Engineer: What is the target, and where on it does the binder sit?

Analyst: It is a transcriptional regulator from Staphylococcus, and the sequence here may be only one domain of it. The modelled site is mostly helical: Ile41 to Asn44, then Glu93 through Asp111, with Asp121 and Gln129 at the edge. Ser90 and Phe91 add a short strand, and Ala45 and Pro46 a loop. Much of the surface is polar, with acidic patches at Glu93 and at Asp108 and Asp111.

Engineer: These are the sequences. The binder is a nanobody, and both chains are numbered sequentially.
Target: MDSQSIFNHLTAIYRPYTKFFQPVFEEFDVYPAQWLVLKDIAQNAPTTLVQISKRRAIEKPTTRKILKVLSDKSLLTIELGEDKREKLLSFSEKGQQLYGAINTRICDVQDKIIENTGLSDDELNYAIQVIQKIHEQIINMEE
Starting binder: QVQLVESGGGLVQPGRSLRLSCAASGYNFSFANVAWYRQAPGKQRELVASIRGDGKTKYADSVKGRFTISRDNGKNTVYLQMNSLKPEDTAVYYCNVINSSYWGQGTQVTVSS

Analyst: No binding has been measured here; every structure and every effect described is computed. In the starting model, CDR1 lies along Glu93, Gln96 and Gln97. In CDR2, Arg52, Lys56 and Lys58 form salt bridges with the acidic patch, while CDR3 runs along Gln43 and Ala45. This design is the first running best.

Engineer: Begin with CDR1. Is the Phe31Tyr mutant an improvement over the running best for binding the target?

Analyst: No, it is predicted to be on par, so the running best stays. Phe31 packs against the target's Gln97; Tyr31 covers Gln96 as well. Elsewhere, the binder's Tyr102 loses a hydrogen bond to the backbone of Ala45. Both side chains are aromatic, which probably explains why so little changes.

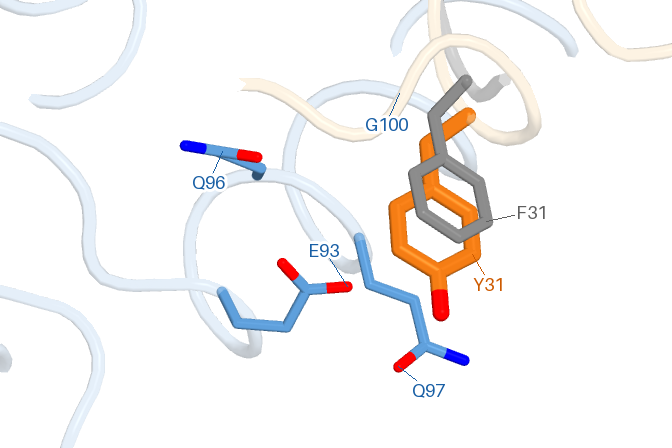
Close-up of Phe31Tyr, with the old side chain in gray, the new one in orange and target residues Glu93, Gln96, Gln97 and Gly100 in blue. These views use one predicted model apiece and draw its polar contacts as dashes; the discussion ignores those that don't recur across predictions.

Engineer: Asn33 is at the end of CDR1. What does Asn33Gln do to binding strength?

Analyst: Predicted binding strength is unaffected, and the mutation is not kept. Asn33 only grazes the target's Asn103 and Cys107, and so does Gln33. Both carry the same amide group, so a similar result is plausible. The new backbone hydrogen bonds from Gly26 to Gln96 and from Asn99 to Tyr99 bring no predicted gain.

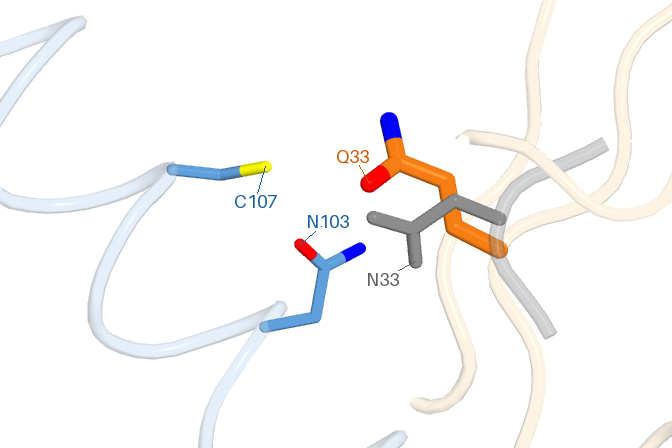
Close-up of Asn33Gln, with target residues Asn103 and Cys107.

Engineer: Now CDR2. Tyr59Arg swaps an aromatic residue for a positive charge. Is it deleterious to binding of the target?

Analyst: No, the prediction is neutral, and Tyr59 stays. Neither Tyr59 nor Arg59 holds a steady contact with the target. The likely reason is that the side chain is too remote for its charge to matter much.

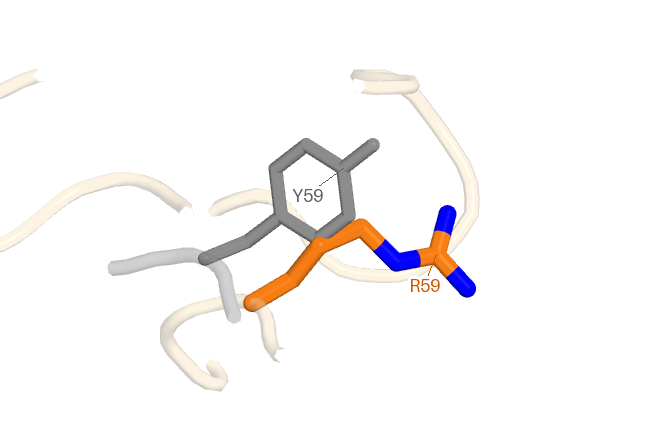
Close-up of Tyr59Arg, where no target residue is close enough to be drawn.

Engineer: Gly53 has no side chain to offer. Is complex formation favoured or disfavoured by Gly53Ser?

Analyst: Favoured, according to the prediction, and this mutant becomes the running best. Gly53 makes no steady contact, whereas Ser53 lightly touches the target's Thr104. A small polar side chain plausibly suits a polar neighbour. The model also shows Asn33 hydrogen-bonding to Thr104 and CDR1 sitting closer to Gln96, so the new serine contact may not be the whole story.

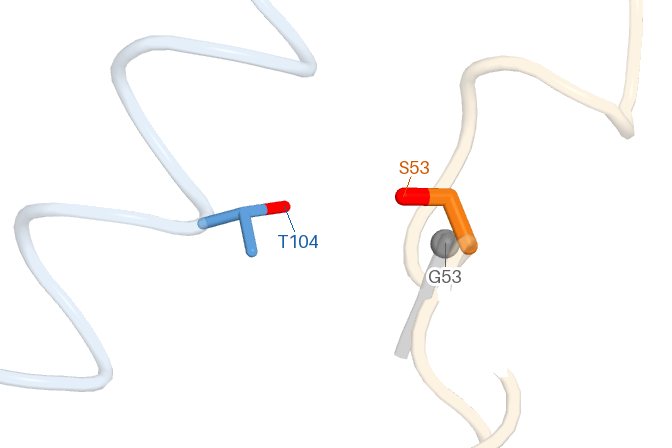
Close-up of Gly53Ser, with target residue Thr104.

Engineer: With Ser53 in place, does Phe31Tyr reduce how well the binder holds onto the target?

Analyst: No, the predicted hold is unaffected, and Phe31 remains. Phe31 already packs on Glu93, Gln96 and Gln97. Tyr31 keeps those contacts and adds a hydrogen bond to Glu93, but Lys56 loses its salt bridge with Asp111. The gain and the loss may offset each other.

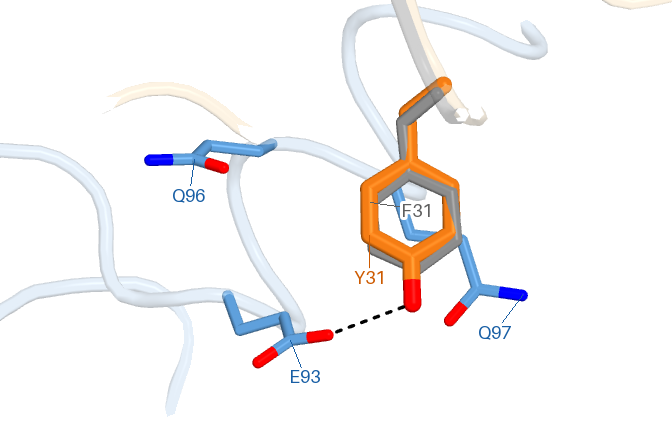
Close-up of Phe31Tyr in the Ser53 design, with target residues Glu93, Gln96 and Gln97.

Engineer: In CDR3, is the Asn99Thr mutant an improvement over the running best?

Analyst: No, it is predicted to be a step backward, so Asn99 stays. Asn99 makes a backbone hydrogen bond to the target's Tyr99 and another hydrogen bond to Asn103. The model of the mutant is too uncertain to show what Thr99 does instead. Threonine lacks asparagine's amide, which may cost the contact with Asn103, but the structure cannot confirm it.

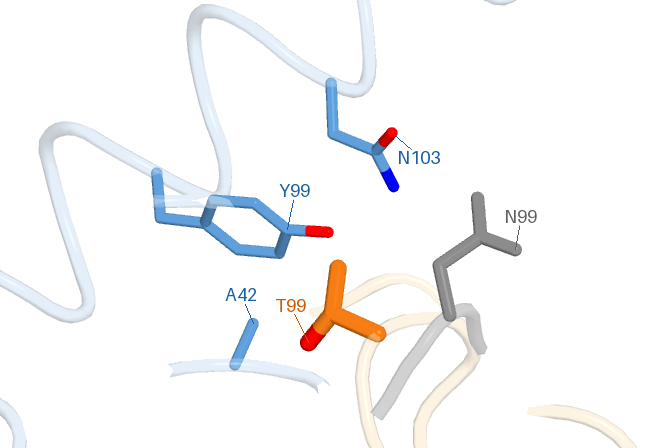
Close-up of Asn99Thr, with the mutant laid onto the earlier design's pose and target residues Ala42, Tyr99 and Asn103 drawn.

Engineer: Gly26 is at the start of CDR1. What is the impact of Gly26Asn on binding strength?

Analyst: Predicted binding strength is unchanged, and glycine is retained. The contact here is a backbone hydrogen bond to Gln96, and Asn26 still makes it. Since the side chain adds no contact of its own, a neutral result is reasonable, even though Lys56 loses its salt bridge with Asp111.

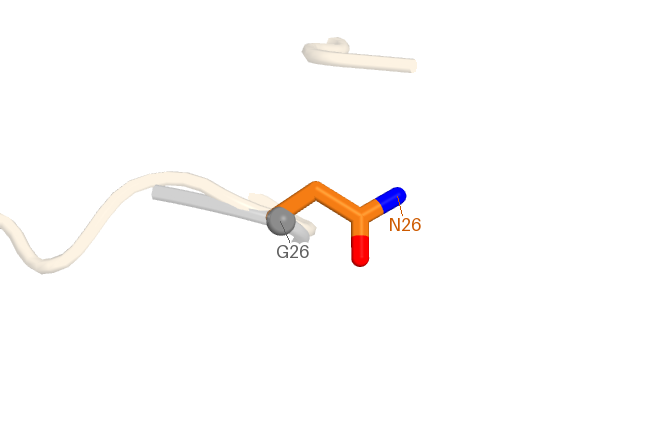
Close-up of Gly26Asn, where no target residue is close enough to be drawn.

Engineer: Ser100 is a small residue in CDR3. Is the longer side chain of Ser100Gln deleterious to binding?

Analyst: Yes, the mutation is predicted to be deleterious, and Ser100 stays. Ser100 lightly touches Ala42 and Gln43, while Gln100 packs on Ala42. That local gain comes with losses in CDR1: Gly26 and Tyr27 let go of Gln96, and Asn28 loses its hydrogen bond to Glu93. The bulkier side chain may shift the binder out of its better placement.

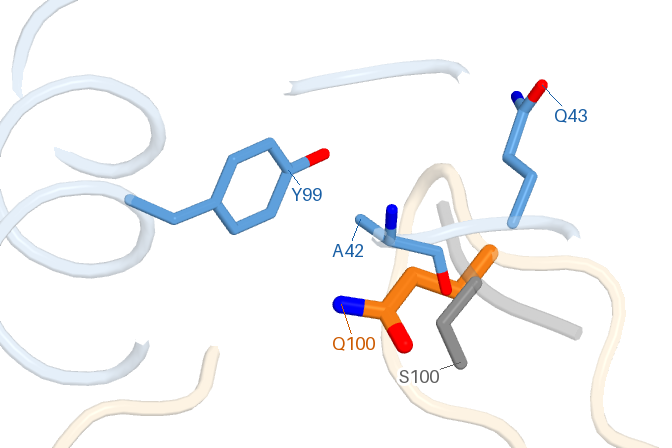
Close-up of Ser100Gln, with target residues Ala42, Gln43 and Tyr99.

Engineer: Back to CDR1. Is complex formation favoured or disfavoured by Ala32Phe?

Analyst: Favoured, and by a large predicted margin; Phe32 is carried forward in the new running best. Ala32 has no steady contact with the target, but Phe32 packs on Gln96 and Tyr99. The large aromatic surface probably fills space that alanine leaves unused. Ser53 also gains a hydrogen bond to Thr104, and Asp54 packs there. Some hydrogen bonds disappear, including Asn33 to Thr104, yet the overall prediction is much better.

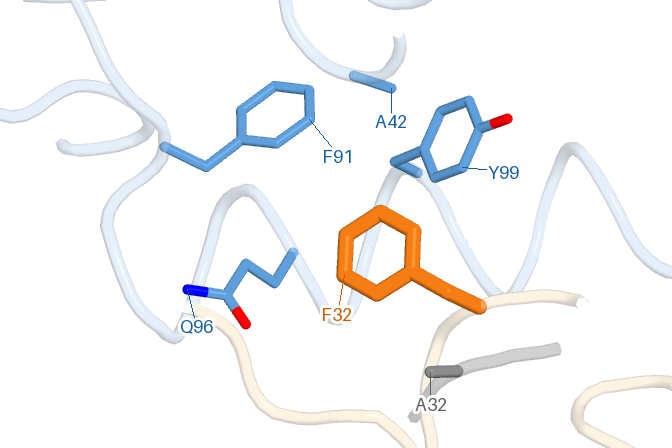
Close-up of Ala32Phe, with target residues Ala42, Phe91, Gln96 and Tyr99.

Engineer: Next door, Phe31Gln replaces an aromatic ring with a polar chain. Does it reduce the hold on the target?

Analyst: Yes, the predicted hold is much reduced, so Phe31 stays. Gln31 still packs on Gln96 and Gln97, as Phe31 does, so the local contact list alone does not explain the drop. Loss of the aromatic ring is a likely factor. Asn28 also loses its hydrogen bond to Glu93, and Asp54 its packing on Thr104.

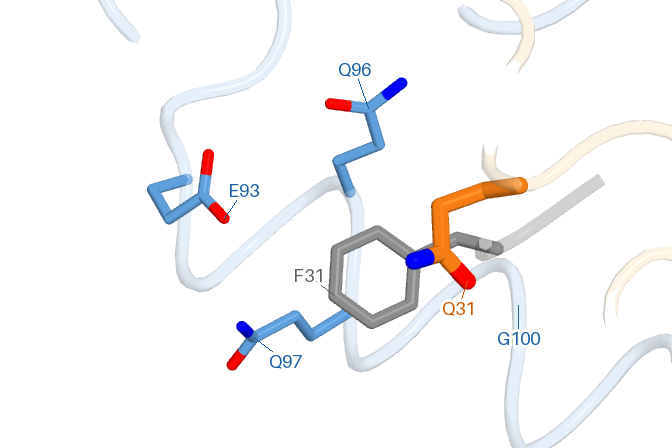
Close-up of Phe31Gln, with target residues Glu93, Gln96, Gln97 and Gly100.

Engineer: Asn28Asp introduces a negative charge in CDR1. Is that mutant an improvement over the running best?

Analyst: No, it is a predicted step backward, and Asn28 is retained. Asn28 hydrogen-bonds to Glu93 and, through its backbone, to Gln96. Asp28 keeps the backbone bond but places a negative charge near negatively charged Glu93. That repulsion is the likeliest reason for the decline, despite new contacts from Tyr27 and Phe32.

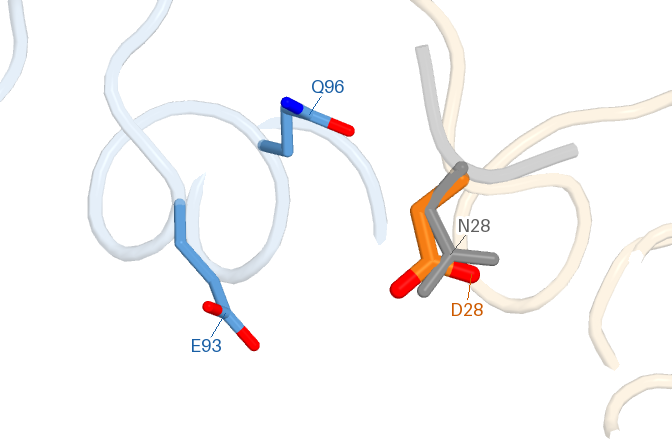
Close-up of Asn28Asp, with target residues Glu93 and Gln96.

Engineer: What does Ser100Asn do to binding strength?

Analyst: Binding strength is predicted to fall sharply, so Ser100 remains. Ser100 packs on Gln43; Asn100 instead hydrogen-bonds to the backbone of Ala42. Meanwhile, Arg52 loses packing on Cys107 and Asp54 loses packing on Thr104. The new bond evidently does not compensate in the prediction, perhaps because the larger side chain disturbs the fit.

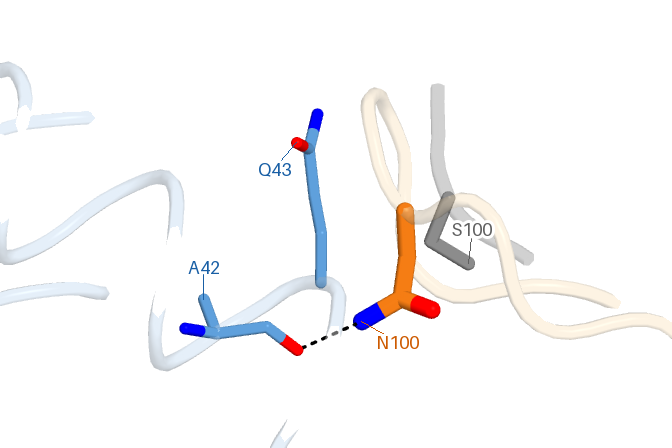
Close-up of Ser100Asn, with target residues Ala42 and Gln43.

Engineer: Asp54 is an acidic CDR2 residue facing an acidic patch. Is Asp54Thr, which removes the charge, deleterious?

Analyst: Yes, strongly so in the prediction, and Asp54 stays. Asp54 packs on Thr104 despite lying near like-charged Asp108. Thr54 only skims both residues, and Asn28 loses its hydrogen bond to Glu93. Removing the unfavourable charge pair would be expected to help, so the contacts explain the size of the drop only in part.

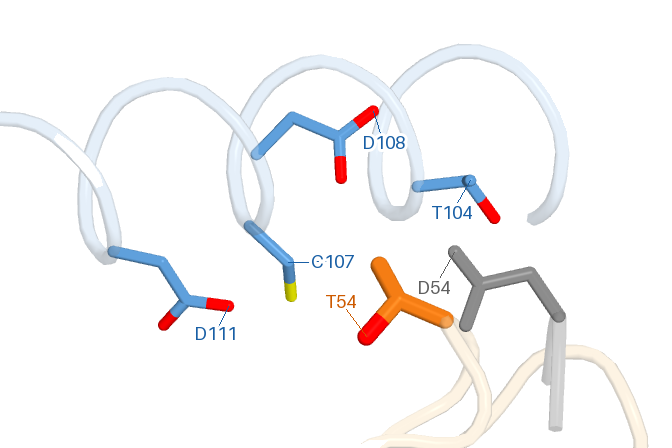
Close-up of Asp54Thr, with target residues Thr104, Cys107, Asp108 and Asp111.

Engineer: Tyr27Leu trades an aromatic residue for an aliphatic one in CDR1. Is complex formation favoured or disfavoured?

Analyst: Neither; predicted formation is unaffected, and the running best keeps Tyr27. Tyr27 packs on Phe91 and Gln96, whereas Leu27 just brushes Gln96. Arg52 and Tyr102 lose some packing too. The contacts suggest a loss that the prediction does not show, so they leave this result unexplained.

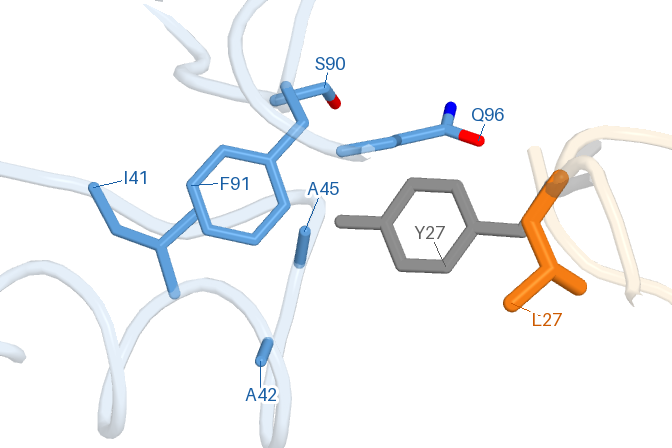
Close-up of Tyr27Leu, with target residues Ile41, Ala42, Ala45, Ser90, Phe91 and Gln96.

Engineer: Asn33Gly strips away a side chain in CDR1. Does it reduce how well the binder holds on?

Analyst: Yes, the predicted hold drops by a large amount, and Asn33 stays. Asn33 makes only light contact with Asn103 and Cys107, but Gly33 makes none. Asp54 and Ser100 also lose packing, on Thr104 and Gln43. The missing polar side chain may matter more than its few contacts suggest.

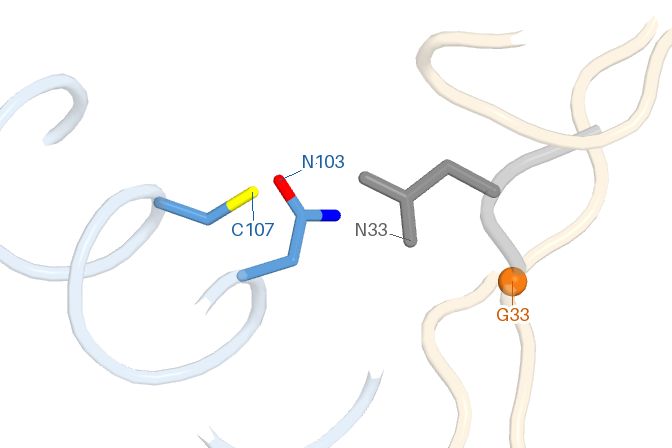
Close-up of Asn33Gly, with target residues Asn103 and Cys107.

Engineer: With both Phe32 and Ser53 present, is the Phe31Tyr mutant an improvement over the running best?

Analyst: Yes, it is a predicted improvement, and Tyr31 enters the running best. Phe31 packs on Gln96 and Gln97; Tyr31 keeps both, also packs on Glu93 and hydrogen-bonds to it. Tyrosine probably helps by pairing an aromatic ring with a polar hydroxyl. Tyr27 gains a hydrogen bond to the backbone of Phe91, while Arg52 loses packing on Cys107. The same swap is neutral in the two earlier backgrounds, so its benefit appears to depend on context.

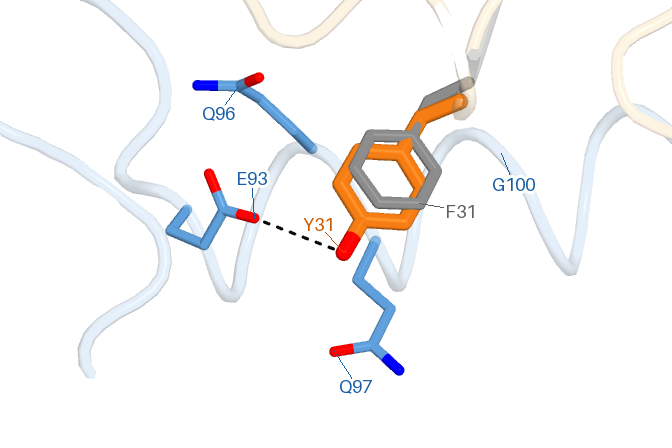
Close-up of Phe31Tyr in the design carrying Phe32 and Ser53, with target residues Glu93, Gln96, Gln97 and Gly100.

Engineer: Which design is best overall?

Analyst: The one carrying Gly53Ser, Ala32Phe and Phe31Tyr. It is predicted to be far better than the start, though its modelled interface is only moderately confident.
Best design: QVQLVESGGGLVQPGRSLRLSCAASGYNFSYFNVAWYRQAPGKQRELVASIRSDGKTKYADSVKGRFTISRDNGKNTVYLQMNSLKPEDTAVYYCNVINSSYWGQGTQVTVSS

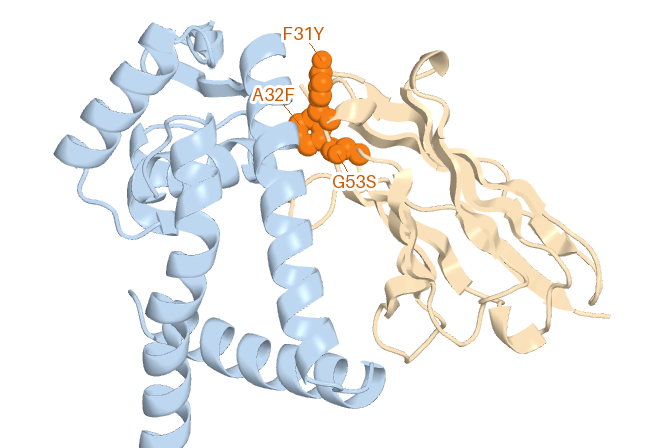
The whole final complex, with the target in pale blue, the binder in pale orange and the side chains that differ from the start as orange spheres.

Engineer: What does this target want from a binder?

Analyst: The predictions favor aromatic side chains at CDR1 positions 31 and 32, against Gln96 and its neighbours. Phe32 far outperforms alanine. At 31, glutamine is poor, and tyrosine surpasses phenylalanine only alongside Phe32 and Ser53. Position 28 favors neutral asparagine over aspartate beside Glu93. At 33, an amide side chain looks useful: glutamine matches asparagine in the starting design, while glycine does badly in a later one.

In CDR2, small, polar Ser53 is favored over glycine near Thr104. Asp54 is worth keeping over threonine, even close to Asp108. Arg52 and Lys58 form salt bridges with the acidic patch, so positive charge there makes sense, although neither is tested by mutation.

In CDR3, the predictions favor keeping Asn99 over threonine and Ser100 over the larger glutamine or asparagine. Ser101 and Tyr102 contact the stretch from Ile41 to Ala45 but are also untested. Positions 26, 27 and 59 tolerate the single swaps tried, so they look like less promising places to seek gains.

What to avoid, then, is added negative charge beside Glu93, loss of the aromatic residue at 31, a bare glycine at 33 and extra bulk at 100. A new hydrogen bond alone is no guarantee of a better prediction: Ser100Asn gains one and still fares much worse.